# Interface replacements in an antibody Fv against a bacterial cupin

Target, a bacterial cupin: MFVSHRDEIEKKQIESPSSNKVTKQVLVGPAQGWKDHVMRMFTLGKGGFAPRHAHPWQHIIYGVEGKGMLFMDGKDYPLTSGSTAYIPSDILHQISQTGDEPFVFICIVPEYGDK

Starting Fv, with heavy (HC) and light (LC) chains each numbered sequentially: VH: QVQLVQSGAEVKKPGASVKVSCKASGYIDETDYYHWVRQAPGQGLEWVGWIFPGLGKAFYAQKFRGRVTMTRDTSISTAYMELSRLRSDDTAVYYCARSEYHPDSDGHWFDPWGRGTLVTVSS VL: QAVLTQPPSVSGAPGQRVTISCTGSSSYSGANFIVHWYQQLPGTAPKLLIYEVNKRPSGVPDRFSGSKSGTSASLAITGLQAEDEADYYCQSDDNTSPGLVFGGGTQLTVL

A model of the two together, with the target as the first chain:
Amino acid sequence: MFVSHRDEIEKKQIESPSSNKVTKQVLVGPAQGWKDHVMRMFTLGKGGFAPRHAHPWQHIIYGVEGKGMLFMDGKDYPLTSGSTAYIPSDILHQISQTGDEPFVFICIVPEYGDK
Amino acid sequence: QVQLVQSGAEVKKPGASVKVSCKASGYIDETDYYHWVRQAPGQGLEWVGWIFPGLGKAFYAQKFRGRVTMTRDTSISTAYMELSRLRSDDTAVYYCARSEYHPDSDGHWFDPWGRGTLVTVSS
Amino acid sequence: QAVLTQPPSVSGAPGQRVTISCTGSSSYSGANFIVHWYQQLPGTAPKLLIYEVNKRPSGVPDRFSGSKSGTSASLAITGLQAEDEADYYCQSDDNTSPGLVFGGGTQLTVL
């Protein structure tokens, strides 16, 4: 059993030329007893972006705060607080920050997609 | 510290199939990707496809779709590439290579490489 | 599909500096143009030389360096030595698919 708050969970900076201003928090996953999936929260700073890529697993996305953009299969979709998206396996995608404030979103993947 | 050991050279006739193996030793992470790259004599490197061993899922370059199948046997840490309906222009050295992929930071670069498997297709 | 373009050959004298270019096709942008470099000595498998534009794996001499500007990447070799005579390949993600792409390769001759 596990209950916590995002303010108490370790933040890690993602350092890569393929991304910019990305902070990751693993909220719930195998360490908390959820065997097959991992719920992560990402914070994209101003001008931040995650990699543009495809892989053999899906994402479930939920917008927490701020504004962003989902590029998915050649099309752009604005994201805000409350936005929900499903990114199928093998589909080219990227999430980026827009607007004047950080974009925060939840991302759920299978356990093998969190590395 | 991972080493990739490939199967030996093969000689095939046009229309046949070939299956090349690539055994990973040392440290193994099932979330790594294994790639196949070929090089015809005197030519450059050509990416054939990848397999993700954790799921057994593969993705192939368009040129090879319909003729290539990539599989693995996780119990022996071995990836396979099978190429069917061989033609003389499939004569090449076939390399396997690992990419230690971190999806949140992305990037596929190849380290290490196998030594290559020469496949010769002649009538 | 994305394309990486390299010059077919370059040459230099021992001790000199040479550069090898790798230019991405129009599907790349500066932000998503990330290049890796491989050295292939005659009769051997390729070896990772530079990754993520400018990072050197352990064991690669610091006279090898990488850089990029926009969608053009460059491998620089200083203090050129006879042992540097090899083929050099750039490689990137295909940005239009889950696939990958190699440049056509550059043959370096040390005169």

All structures and outcomes below were computed predictions, not laboratory measurements.

## Heavy-chain contacts near target P56 and W57

Trial 1, HC W50Y, replaced a CDR-H2 tryptophan that lay against target P56. Compared with the starting design, the initial reference, it was predicted to preserve affinity and was not retained. The tyrosine only grazed target P56 and D90, suggesting that close packing by the larger ring was dispensable.

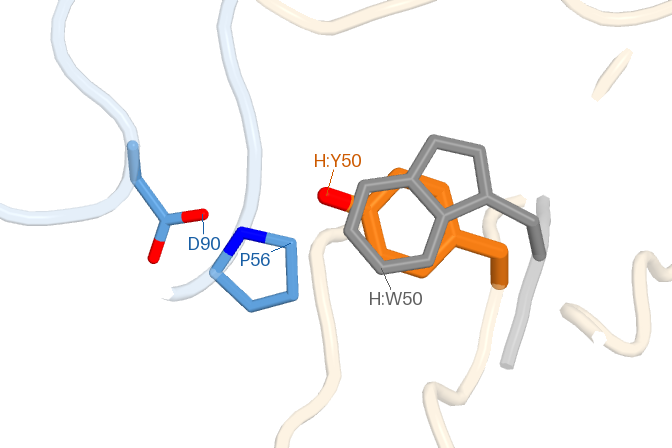
HC W50Y beside target P56 and D90, with the old side chain gray, the new one orange and target residues blue. Throughout, dashed lines are the polar contacts of just the one model drawn; the text goes by what most predictions agree on, which may be fewer bonds.

Trial 2, HC P103I, altered a CDR-H3 proline that rested on target W57 and hydrogen-bonded through its backbone to target H53. The replacement was expected to lower affinity sharply and was rejected. No reliable binding geometry emerged, so poor accommodation of the bulkier, branched side chain remained a conjecture.

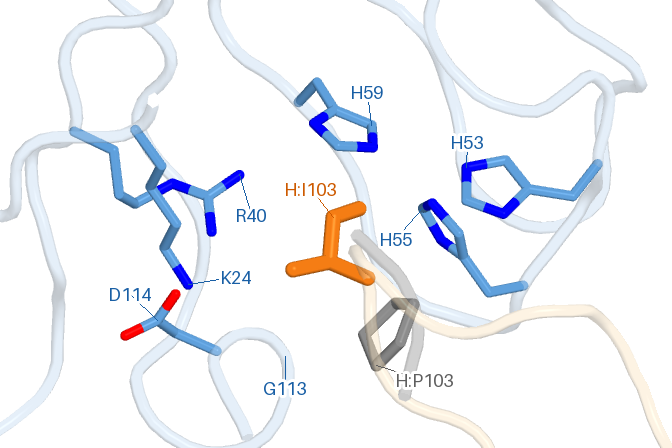
HC P103I with target residues including R40, H53, H55 and G113.

## CDR3 residues at the interface edge

Trial 3 assessed HC D106S, at an aspartate in marginal contact with target S16 and S18. The variant was predicted to outperform the reference and took its place. Serine made the same faint contacts, which left the gain unexplained, although removing an unpaired charge may have reduced the cost of shedding water.

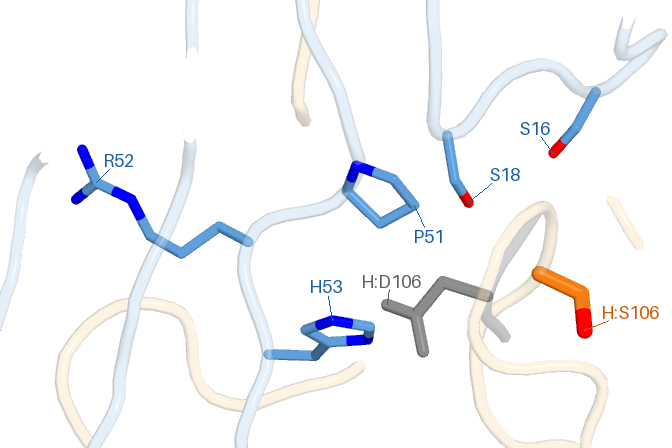
HC D106S with target S16, S18, P51, R52 and H53.

Trial 4, LC S97V, changed a CDR-L3 serine that brushed target L92. Predicted recognition of the target was better, and this variant became the reference. Valine itself remained peripheral, but LC P98 now packed against target L92, HC F59 met target D90, and LC N32 hydrogen-bonded to target Q94, while HC W50 left target P56. The branched residue may have settled its loop and repositioned its neighbors.

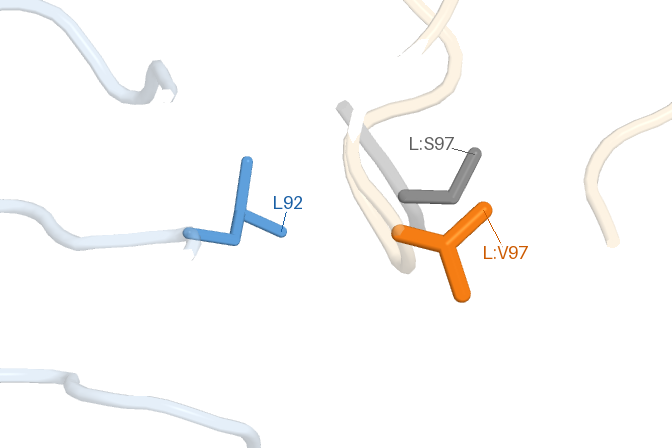
LC S97V beside target L92.

## CDR1 and CDR2 contacts with the target loops

Trial 5, HC L55K, replaced a CDR-H2 leucine lying against target P56 and Y112. Relative to the reference, it seemed in the model to strongly disfavor complex formation and was dropped. Lysine kept only the Y112 contact, and HC D104 lost its salt bridge to target R40. A charged side chain probably suited this nonpolar patch poorly.

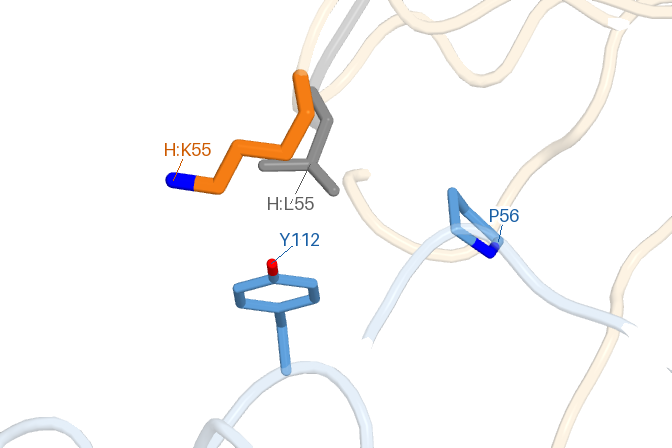
HC L55K with target P56 and Y112.

Trial 6, HC K57I, removed a nearby lysine that touched target P56 and hydrogen-bonded to target S89. Compared with the reference, it was predicted to reduce affinity greatly and was rejected. Isoleucine still reached P56 but could not form the hydrogen bond, and HC F59 lost contact with target D90. A long, positive side chain may better complement this polar, acidic stretch.

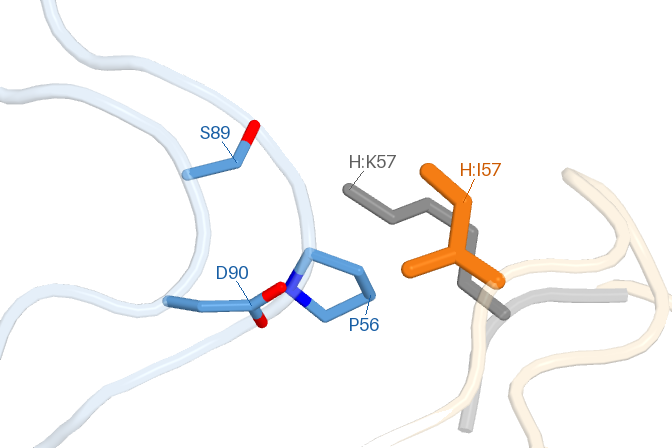
HC K57I with target P56, S89 and D90.

Trial 7 combined HC Y33F in CDR-H1 with LC V53I in CDR-L2. The tyrosine had packed against target P56, whereas the valine had no persistent contact. The pair was expected to raise affinity and was carried into the reference. Phenylalanine covered target P56 and W57, and isoleucine reached target P17. Broader nonpolar packing was a plausible cause, although neither replacement could be credited alone.

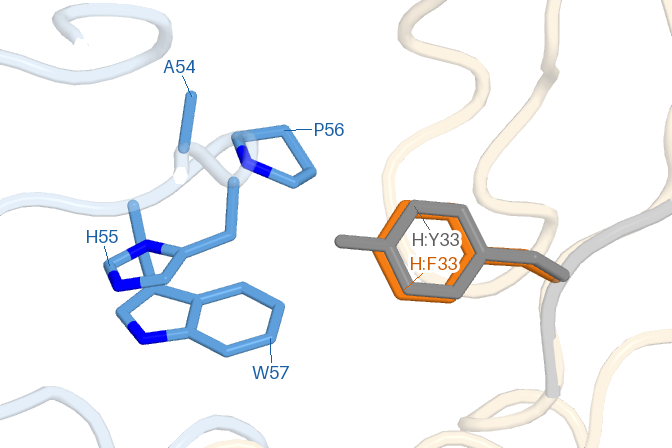
HC Y33F with target A54, H55, P56 and W57.

## CDR-H3 and the light-chain loops

Trial 8 assessed HC Y101G with HC S106T. The tyrosine had hydrogen-bonded to target H53 and leaned on W57, while the serine skimmed target S16, S18, P51 and H53. The variant was predicted to underperform the reference by a wide margin and was discarded. Threonine formed a backbone hydrogen bond to target S18, but glycine only grazed target K115, which lost its contacts with HC D32 and HC H102. Removing the ring may have loosened the loop, though the threonine could also have contributed.

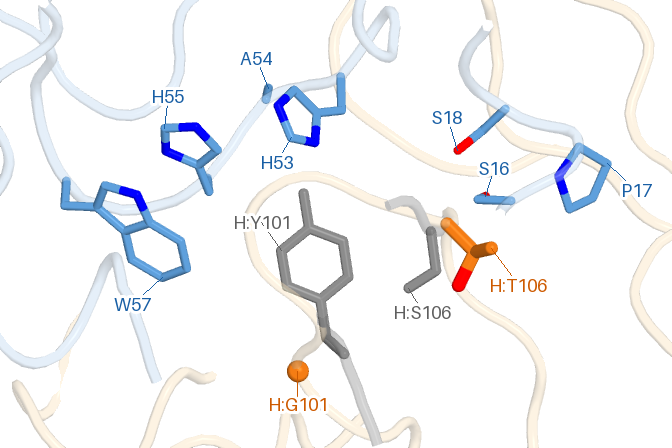
HC Y101G and HC S106T with target residues including S16, S18, H53 and W57.

Trial 9 paired HC Y101L with HC P103N, at positions that both engaged target H53 and W57. Predicted recognition was poorer, and the reference stood. Leucine packed against target H55 instead. Asparagine kept the proline's contacts and added hydrogen bonds to target H55, W57, G113 and K115. These perhaps failed to repay the burial of a polar group or the loss of the tyrosine.

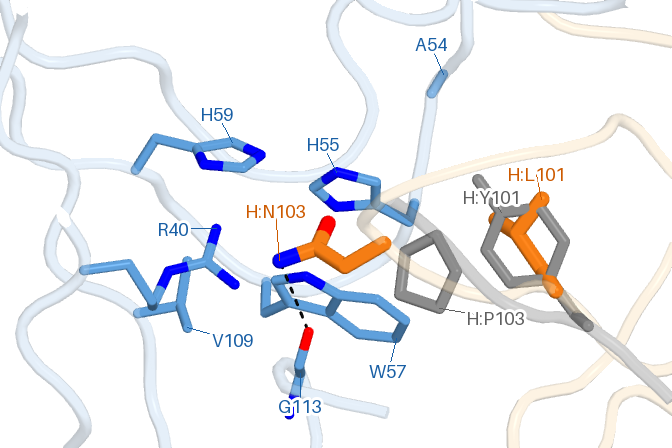
HC Y101L and HC P103N with target residues including H55, W57 and G113.

Trial 10 combined HC P103S, at the same proline, with LC I34V, at a CDR-L1 isoleucine touching target P17 and S18. Relative to the reference, the pair seemed to leave modelled complex formation unaffected and was not adopted. Serine stayed against target W57 and hydrogen-bonded to the G113 backbone, while the bond to H53 disappeared. Valine retained only target P17. The small serine probably fitted where isoleucine had not, and its new bond may have offset the losses.

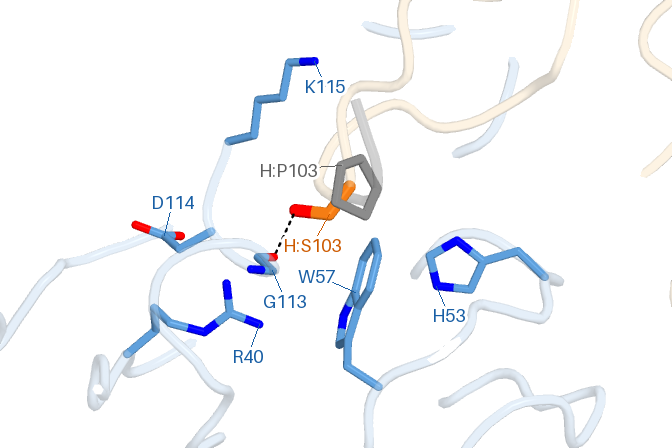
HC P103S with target residues including H53, W57 and G113.

Trial 11 joined HC Y101Q, at the tyrosine contacting target H53 and W57, to LC D93G, at a CDR-L3 aspartate just within reach of target R52. Compared with the reference, the pair was predicted to reduce affinity severely and was rejected. Glutamine touched target W57 and K115 and bonded to the Y112 backbone rather than to H53, while glycine made no lasting contact. Target K115 again lost its salt bridge with HC D32. This suggested that the tyrosine helped organize the region, although it was never replaced alone.

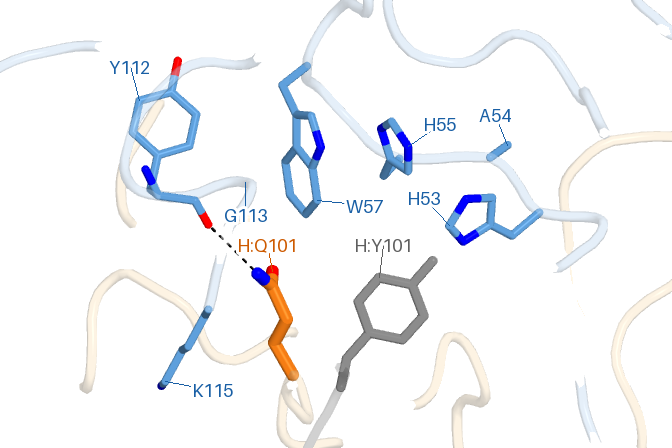
HC Y101Q with target residues including H53, W57, Y112 and K115.

Trial 12, HC S105V, changed a serine whose backbone hydrogen-bonded to target S16. The replacement was expected to leave affinity intact, and the reference was kept. Valine made the same bond, presumably because a main-chain interaction asked little of the side chain.

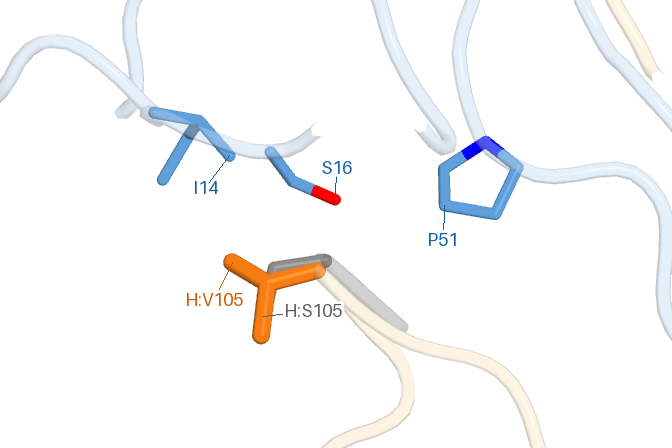
HC S105V with target I14, S16 and P51.

Trial 13 assessed HC H102Q with LC E52F. The histidine had packed against target K115, and the CDR-L2 glutamate against target P17. The variant was predicted to underperform the reference and was set aside. Phenylalanine maintained the P17 contact, but glutamine scarcely reached K115, and HC D104 lost its packing against target F42. CDR-H3 may have shifted in response to either replacement.

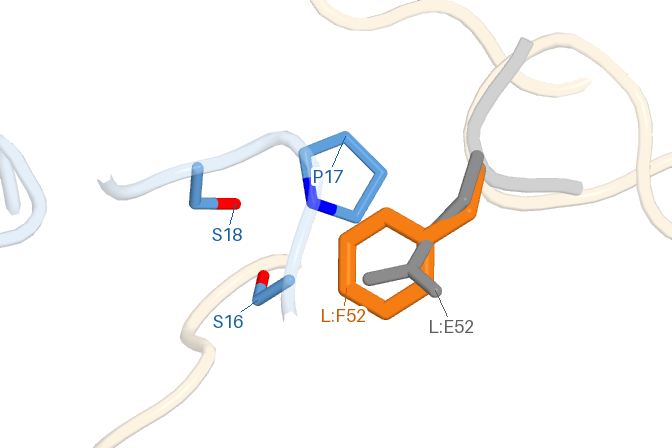
LC E52F with target S16, P17 and S18.

Trial 14 combined HC S106G, at the serine skimming target S16, S18, P51 and H53, with LC N32E, at a CDR-L1 asparagine hydrogen-bonded to target Q94. Predicted recognition was intact, and the reference was unchanged. Glycine remained in faint contact, and glutamate merely brushed target R52 and Q94. HC Y101 also lost its packing against target W57, and HC P103 its bond to target H53. These interactions were apparently dispensable here, or compensated in ways the contacts did not reveal.

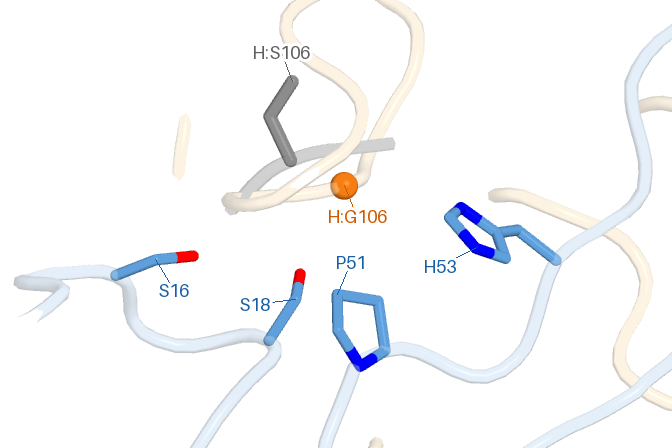
HC S106G with target S16, S18, P51 and H53.

## The assembled interface

The best design was the trial 7 variant, carrying HC Y33F, HC D106S, LC V53I and LC S97V. Its interface was modelled with confidence, and it was predicted to bind far better than the starting Fv.

Final sequence: VH: QVQLVQSGAEVKKPGASVKVSCKASGYIDETDFYHWVRQAPGQGLEWVGWIFPGLGKAFYAQKFRGRVTMTRDTSISTAYMELSRLRSDDTAVYYCARSEYHPDSSGHWFDPWGRGTLVTVSS VL: QAVLTQPPSVSGAPGQRVTISCTGSSSYSGANFIVHWYQQLPGTAPKLLIYEINKRPSGVPDRFSGSKSGTSASLAITGLQAEDEADYYCQSDDNTVPGLVFGGGTQLTVL

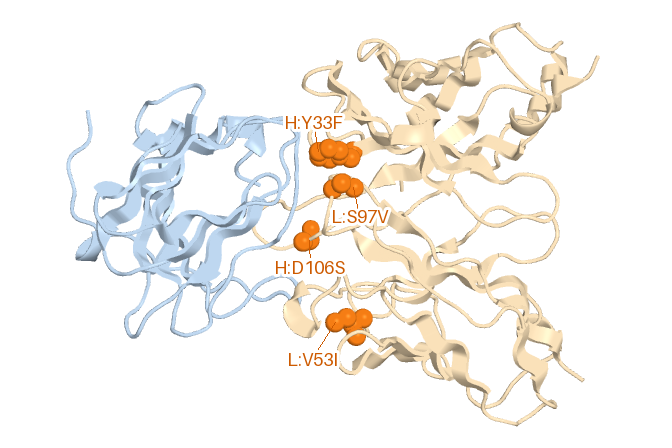
The final complex, with the target pale blue, the binder pale orange and side chains differing from the start as orange spheres.

The predictions favored nonpolar cover for target P56, W57 and Y112, supplied by HC F33, F52 and L55, with lysine alongside at HC 57. They also favored designs in which HC T31, D32 and H102 held target K115, and tyrosine at HC 101 bonded to target H53. HC D104 formed salt bridges with target K24 and R40, although it was never varied. At the edges, the preferred designs had a small, neutral residue at HC 106, valine at LC 97, and aliphatic side chains at LC 34 and 53 against target P17.

HC 50 and 105 tolerated the replacements tried, and HC 103 accepted serine in a paired variant. The predictions argued against lysine at HC 55, isoleucine at HC 57 or 103 and, less certainly because the replacements were paired, loss of the rings at HC 101 and 102. Additional hydrogen bonds did not by themselves signal better predicted binding.